The target is acireductone dioxygenase, with this sequence: MSHLTVYRDDDPDDIVLRTDDAAVIADALRGIGARFERWDSPVVPPLDATPDAVLNTYRPYLDELMGETGAGSADVVRINAATPNLTALRDKFLSEHTHSEDEVRFFVHGSGNFVLHVDGRVYDVCCTAGDLISVPRGTPHWFDAGLSPDVVALRVFTDTTGWIADYTGDDIARRFPVS

The starting minibinder is: SLAYYEEFLDRVVDLVDSRRDRPLSPEERAEVRRELEDDSAEVFATFGNPDVARRFLREFFAANGADASDADVERVVRLYEKARAEIDRLARLR

Folding the sequences together gives this model.
Amino acid sequence: MSHLTVYRDDDPDDIVLRTDDAAVIADALRGIGARFERWDSPVVPPLDATPDAVLNTYRPYLDELMGETGAGSADVVRINAATPNLTALRDKFLSEHTHSEDEVRFFVHGSGNFVLHVDGRVYDVCCTAGDLISVPRGTPHWFDAGLSPDVVALRVFTDTTGWIADYTGDDIARRFPVS
Amino acid sequence: SLAYYEEFLDRVVDLVDSRRDRPLSPEERAEVRRELEDDSAEVFATFGNPDVARRFLREFFAANGADASDADVERVVRLYEKARAEIDRLARLR
């Protein structure tokens, strides 16, 4: 079940909000300029489906989302035990960064923690299948897929330059709970 | 086994070596290979858009002083696609 834990950014033991209520999660994220919502899908593709099959399953939702946001590209993130070099991947994802474009992720399978650092607080959003999360450009964040990752998500940016991370150099993600 | 992934790594390093003004020393080859493994990790976590791999490869070749042609890049993109399919198949079997 998706849930939110909010901490003060200087104290990982100081939990100011914890909830699994989707409406409360959406309201909290709206307050920091981010988006959270749940989508229904008419068909769930097999996990070994071709890239085109995965994207085509969600094409109507992608077209609507891209029209709303002006986004110009989409791909699929798939991370599991067969993914090569998981240690380097985890290190990159757990490094606080920003993107020059708005970032949207829609979770197709499994779970992951999308963590936002805004206005002295850390918003740790555990996303599960069916969840959409968006992060405005320039928002410091990281992603935690866990030590045994098994996640599939659609990734949407205004253009491909948004796939490039601009690392803040702050090691803050290491000071908060990791999965 | 990840034979296509290993072939991708080997082919990219060979192209870096052969498309430079100065060939790589054995120590430099090992360093380029480690750099490739680390920097391509995110590319191998994605699929459905080979332009991600094309952009990565062009930037990787340029950063290493390698003057790779469009044909070189496309050949390696094809290996990337085979490696992605290999990874997805093995994940299903596990």
């Amino acid at each position: 079940m998706s849930h939110l834990t909010v901490y003060r950014d200087d104290d990982p033991d100081d939990i100011v909000l914890r909830t699994d209520d989707a409406a409360v999660i959406a309201d909290a994220l709206r307050g920091i300029g981010a988006r959270f919502e749940r989508w229904d899908s008419p068909v769930v593709p097999p996990l070994d489906a071709t890239p085109d099959a995965v994207l085509n399953t969600y094409r109507p939702y992608l077209d609507e989302l891209m029209g709303e946001t002006g986004a110009g590209s989409a791909d699929v993130v798939r991370i599991n035990a067969a993914t090569p070099n998981l240690t380097a991947l985890r290190d990159k994802f757990l490094s606080e960064h920003t993107h020059s474009e708005d970032e949207v992720r829609f979770f197709v399978h499994g779970s992951g923690n999308f963590v936002l650092h805004v206005d002295g607080r850390v918003y740790d959003v555990c996303c599960t299948a069916g969840d959409l999360i968006s992060v405005p450009r320039g928002t410091p964040h990281w992603f935690d897929a866990g030590l045994s990752p098994d996640v599939v998500a659609l990734r949407v940016f205004t253009d491909t330059t948004g796939w490039i991370a601009d690392y803040t150099g702050d090691d803050i993600a290491r000071r908060f709970p990791v999965s | 086994s990840l034979a296509y992934y290993e072939e991708f790594l080997d082919r990219v390093v060979d192209l870096v070596d052969s498309r430079r003004d100065r060939p790589l020393s054995p120590e430099e080859r090992a360093e380029v290979r480690r750099e490739l493994e680390d920097d391509s990790a995110e590319v191998f976590a994605t699929f459905g858009n080979p332009d991600v791999a094309r952009r990565f490869l062009r930037e990787f070749f340029a950063a290493n002083g390698a003057d790779a042609s469009d044909a070189d890049v496309e050949r390696v993109v094809r290996l990337y696609e085979k490696a992605r399919a290999e990874i997805d198949r093995l994940a299903r079997l596990r």

All structures and binding effects described here are computed predictions, not measurements.

Suppose the binder's glutamate 42 is changed to valine, phenylalanine 47 to tryptophan and asparagine 49 to phenylalanine. What happens to binding?

Result: It is predicted to weaken, so the starting design remains the template for further substitutions. In helix 2, Val42 trades the target's Phe93 for Leu89 and Lys92. In the following loop, Trp47 gains target Thr50 but loses Arg78, and Phe49 leaves target Trp163 for Ala74. Their effects cannot be separated.

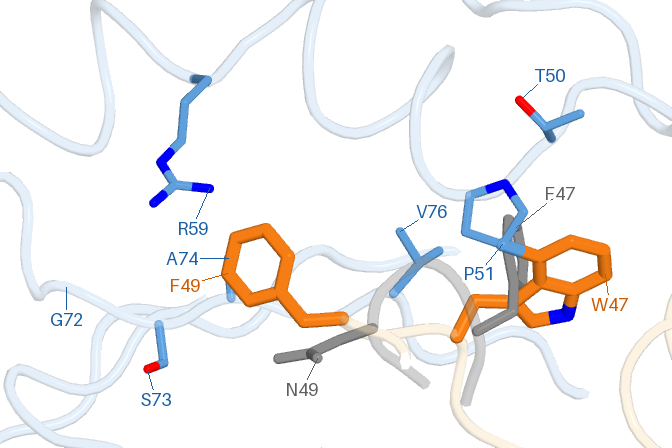
Phenylalanine 47 to tryptophan and asparagine 49 to phenylalanine, with old side chains gray, new ones orange and target residues, including Pro51, Ala74 and Val76, blue. Here and below, any dashes link polar atoms that lie close in one sampled model; only those that persist from model to model count as bonds in the text.

Does changing alanine 45 to isoleucine in helix 2 disrupt association with the target?

Result: No, predicted association improves, and this mutant becomes the template. Ile45 keeps alanine's backbone hydrogen bond to target Arg78 and contact with Leu89, and also reaches Val77, Ile79 and Phe93. It probably fills a hydrophobic hollow that a methyl group cannot.

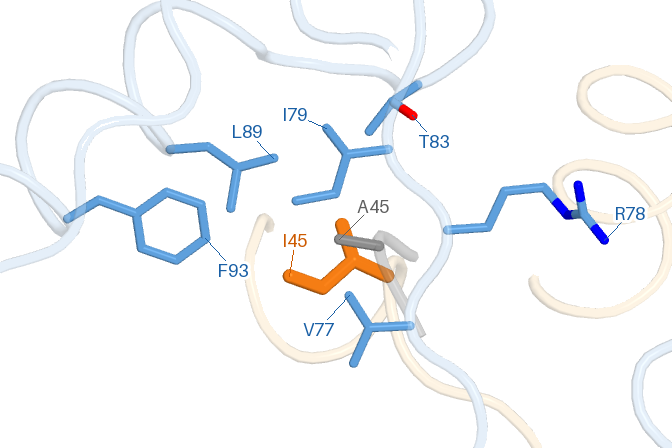
Alanine 45 to isoleucine, with target Val77, Ile79, Leu89 and Phe93.

Does changing aspartate 39 to isoleucine, arginine 92 to lysine and arginine 94 to tyrosine make the complex less stable?

Result: Yes, it is predicted to be far less stable. In the template, Asp39 grazes target Lys92, Arg92 hydrogen-bonds to the backbone of target Asp48, and the terminal Arg94 forms a salt bridge with target Asp150. The mutant cannot be placed reliably, so its contacts are unknown.

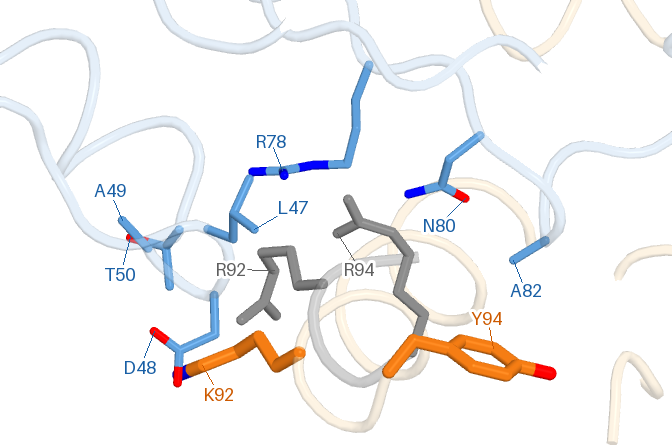
Arginine 92 to lysine and arginine 94 to tyrosine, overlaid on the template's pose, with target Asp48 and Arg78.

Are glutamate 37 to leucine, aspartate 88 to leucine and leucine 90 to valine tolerated together without loss of affinity?

Result: No, predicted affinity falls. Leu37 keeps the backbone hydrogen bond to target Asn85, but the binder shifts. In helix 4, Val90 loses a faint contact with target Ala82, and Leu88 cannot form aspartate's salt bridge to target Arg78, a plausible contributor to the loss.

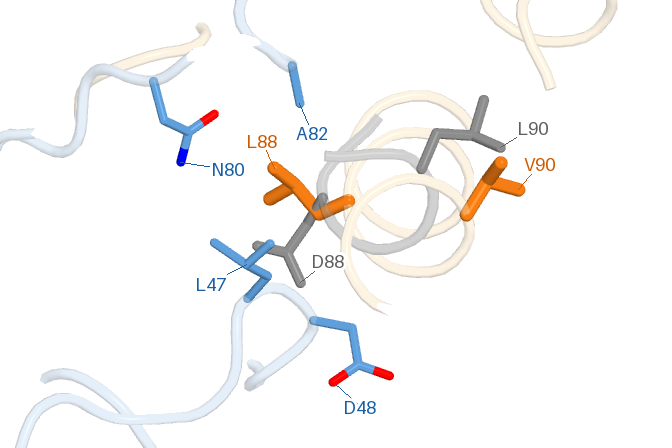
Aspartate 88 to leucine and leucine 90 to valine, with the template overlaid on the new pose beside target Leu47, Asp48 and Ala82.

Is binding compromised by changing asparagine 49 to isoleucine, arginine 55 to isoleucine and arginine 92 to lysine?

Result: Yes, modelled binding is weaker. Ile49 meets target Asp75, and Ile55 in helix 3 retains target Ile164. Lys92 only brushes target Leu47 and Asp48, losing arginine's hydrogen bond. Charge alone may not replace arginine, although this mutant does not isolate that effect.

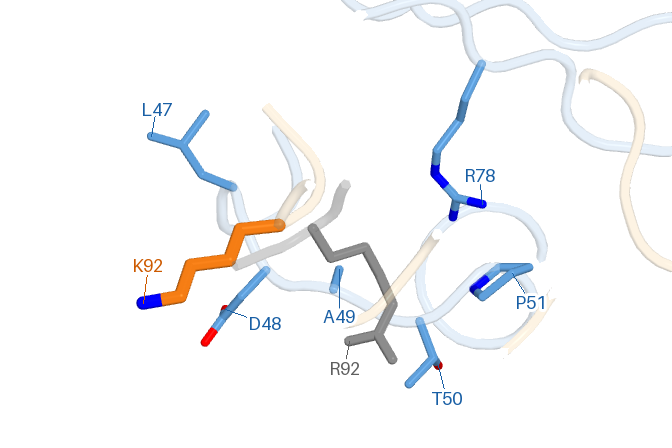
Arginine 92 to lysine, with target Leu47, Asp48, Thr50 and Arg78.

Suppose aspartate 38 is changed to leucine in helix 2. How does binding respond?

Result: It is expected to weaken greatly. Asp38 rests against target Ala88, whereas the mutant has no trustworthy bound arrangement. A small polar side chain may suit this position, but the contacts do not explain so large a loss.

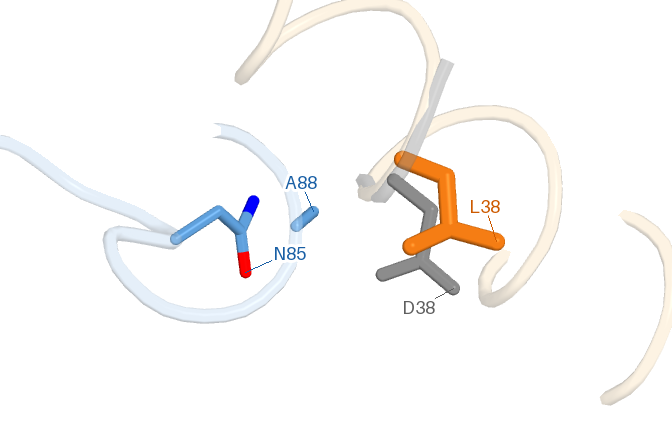
Aspartate 38 to leucine, overlaid on the template's pose, with target Asn85 and Ala88.

Does changing alanine 41 to phenylalanine, valine 52 to tyrosine and arginine 92 to threonine disrupt association?

Result: Yes, the predicted disruption is severe. Phe41 leaves target Leu89 for Pro84 and Asn85, and its helix 2 neighbours Glu37 and Asp38 lose contacts, suggesting crowding. Tyr52 gains target Ile164, while Thr92 loses the hydrogen bond to target Asp48. Any of the three could contribute.

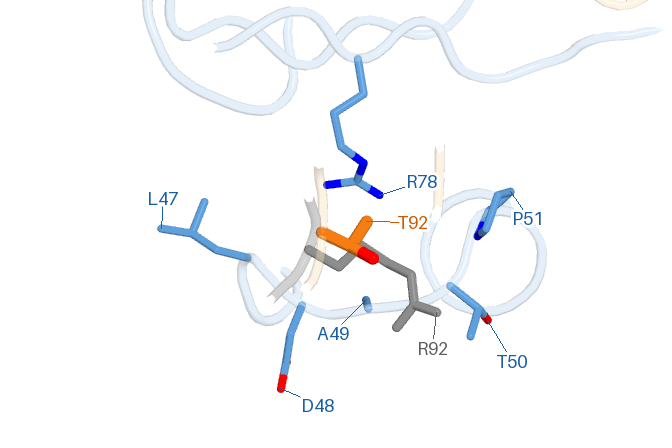
Arginine 92 to threonine, with target Asp48 and Arg78.

Does changing alanine 41 to leucine, asparagine 49 to threonine and alanine 91 to tyrosine destabilize the complex?

Result: Yes, computed stability drops. Leu41 spreads from target Leu89 onto Asn85, Ala88 and Lys92, Thr49 makes no lasting contact, and Tyr91 in helix 4 hydrogen-bonds to target Asp150. The binder's Glu37 and Asp38 again lose contacts, which may outweigh the gains.

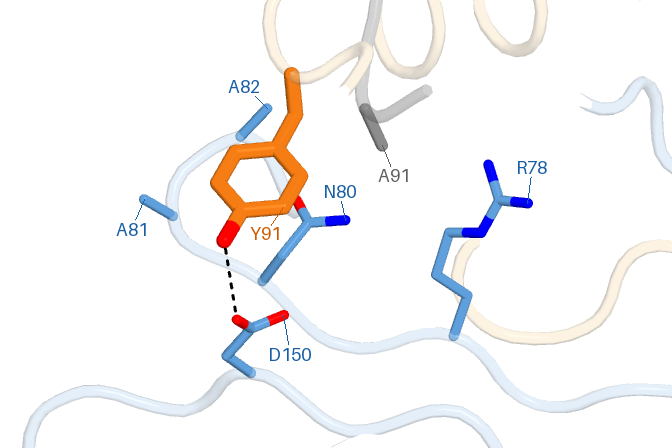
Alanine 91 to tyrosine, with target Arg78, Asn80 and Asp150.

Is arginine 55 to valine, in helix 3, tolerated without loss of affinity?

Result: Yes, predicted affinity is about the same, and the template keeps Arg55. The shorter valine gives up contact with target Ile164, which therefore seems to contribute little.

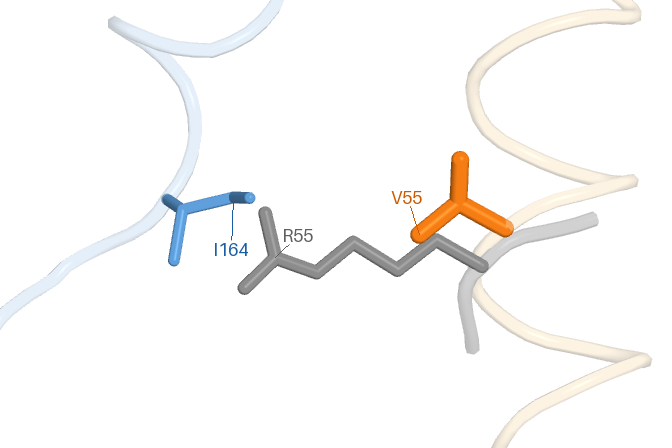
Arginine 55 to valine, with target Ile164.

Do phenylalanine 47 to valine, valine 52 to isoleucine and arginine 94 to glutamine together compromise binding?

Result: No, they are predicted to strengthen it, and all three join Ile45 in the template. Val47 keeps target Pro51 and the backbone bond to Val76 while adding packing against Val54, Val76 and Arg78, so a compact side chain may fit better than a ring. Ile52 reaches target Trp163. Gln94 gives up the salt bridge to target Asp150 but removes a positive charge near Arg78, though the binder's Arg84 now lies close to that residue. No one substitution can take the credit.

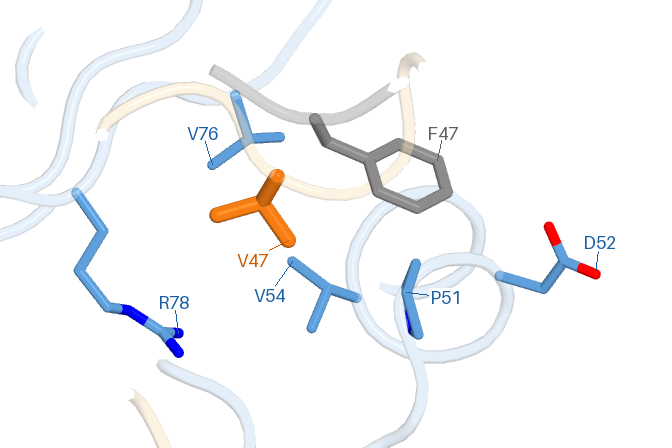
Phenylalanine 47 to valine, with target Pro51, Val54, Val76 and Arg78.

Does changing glutamate 59 to arginine in helix 3 make association less stable?

Result: No, predicted stability hardly changes, and the template stands. Neither side chain steadily touches the target, which probably explains why reversing the charge matters so little.

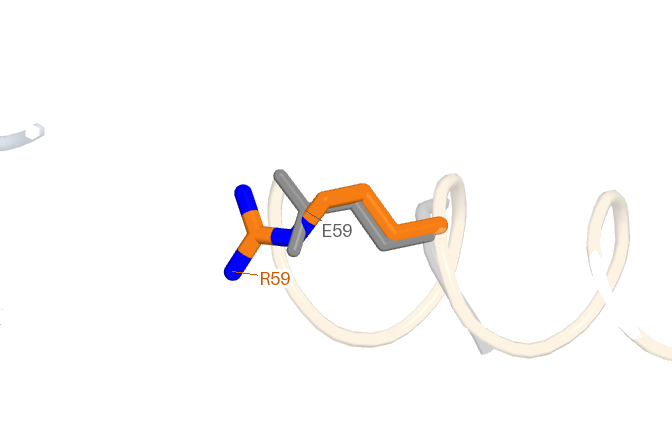
Glutamate 59 to arginine, with no target residue near enough to draw.

Suppose alanine 41 is changed to methionine. What happens to binding?

Result: It is predicted to weaken sharply. Met41 meets target Asn85 and Ala88 instead of Leu89, and the binder shifts: Tyr5 and Phe44 lose target Pro84, and Glu37 loses its bond to Asn85. As with phenylalanine and leucine, the likely trouble is too little room.

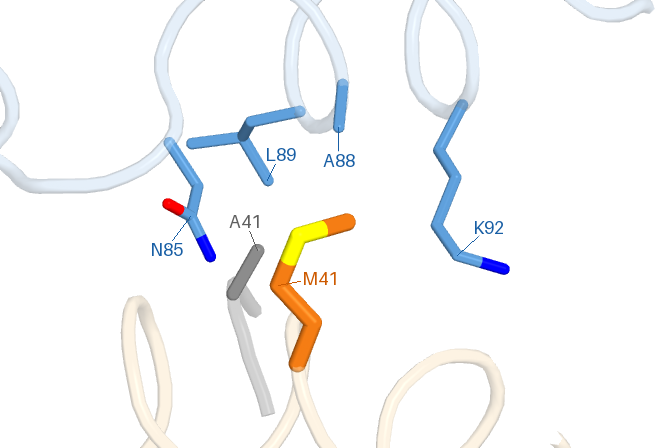
Alanine 41 to methionine, with target Asn85, Ala88, Leu89 and Lys92.

Does changing aspartate 88 to valine disrupt association?

Result: Yes, modelled association is much weaker. Val88 touches target Asp48 but forfeits the salt bridge to Arg78. Together with the earlier leucine mutant, this suggests that the target's arginine needs a negatively charged partner.

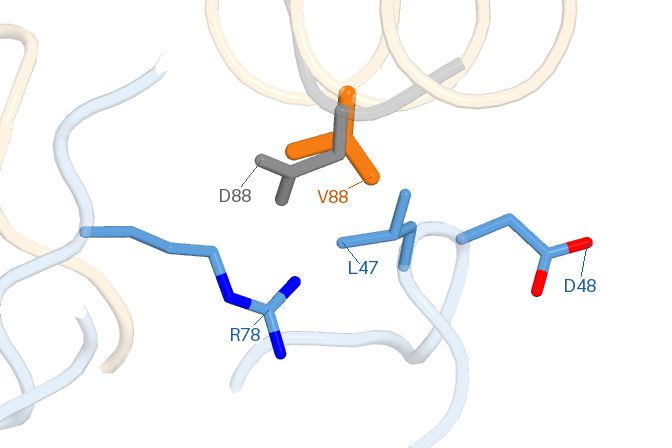
Aspartate 88 to valine, with target Leu47, Asp48 and Arg78.

Is valine 47 to proline tolerated without loss of affinity?

Result: Yes, expected affinity is about level, and Val47 stays in the template. Proline, which lacks an amide hydrogen, loses the backbone bond to target Val76 but still nestles against Pro51, Val76 and Arg78. Its rigidity may compensate by steadying the loop.

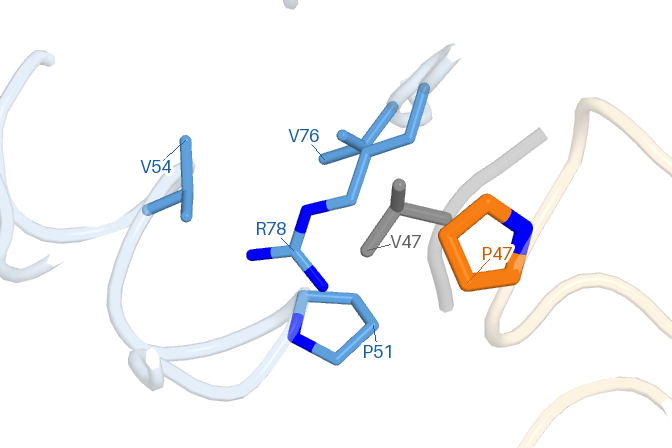
Valine 47 to proline, with target Pro51, Val54, Val76 and Arg78.

Does changing glutamine 94 to isoleucine compromise binding?

Result: Yes, predicted binding declines. Glutamine only skims target Ala81 and Ala82, whereas isoleucine lies against both and Asn80. Meanwhile, the binder's Phe44 loses target Pro84 and Val47 loses target Val54, so packing at the chain's end may cost a better fit elsewhere.

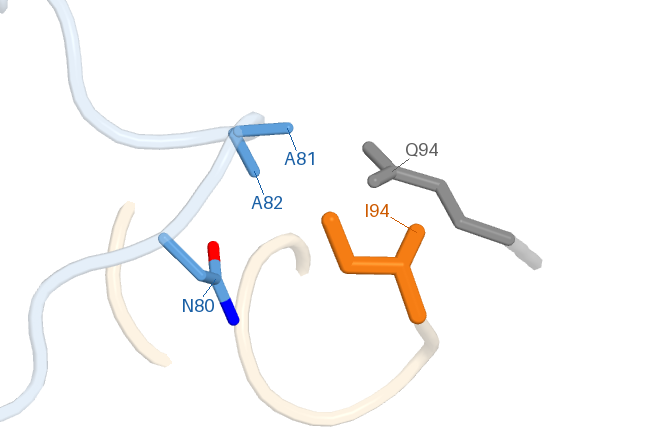
Glutamine 94 to isoleucine, with target Asn80, Ala81 and Ala82.

The best design, predicted to bind far better than the start, combines alanine 45 to isoleucine, phenylalanine 47 to valine, valine 52 to isoleucine and arginine 94 to glutamine: SLAYYEEFLDRVVDLVDSRRDRPLSPEERAEVRRELEDDSAEVFITVGNPDIARRFLREFFAANGADASDADVERVVRLYEKARAEIDRLARLQ

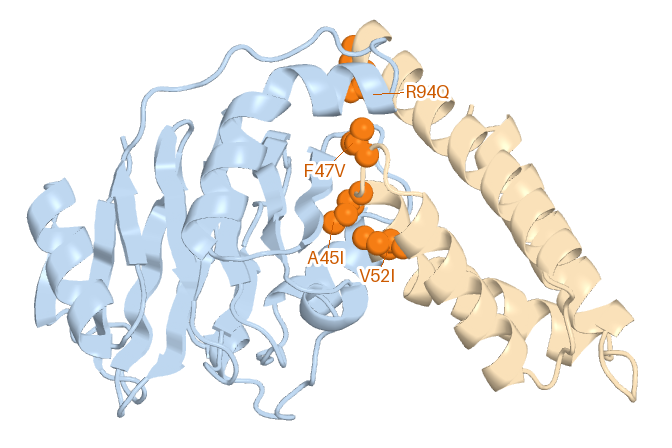
The final complex, with the target pale blue, the binder pale orange and the substituted side chains as orange spheres.

Against this target, the predictions favor a binder whose backbone pairs with the strand carrying Val76 and Arg78, supported by aliphatic side chains. The clearest case is Ile45, against target Val77, Ile79 and Leu89. A compact valine or proline suits position 47, and Ile52 contacts target Trp163, though the gains from Val47, Ile52 and Gln94 are seen only together.

They also favor a small Ala41 facing target Leu89, Asp38 beside target Ala88, and an acidic residue at 88 paired with target Arg78. Arg92 beside target Asp48 appears worth keeping, on evidence from combined substitutions only. They argue against bulk at binder position 41 and hydrophobic replacements at 38, 88 and 94, even where these create new contacts.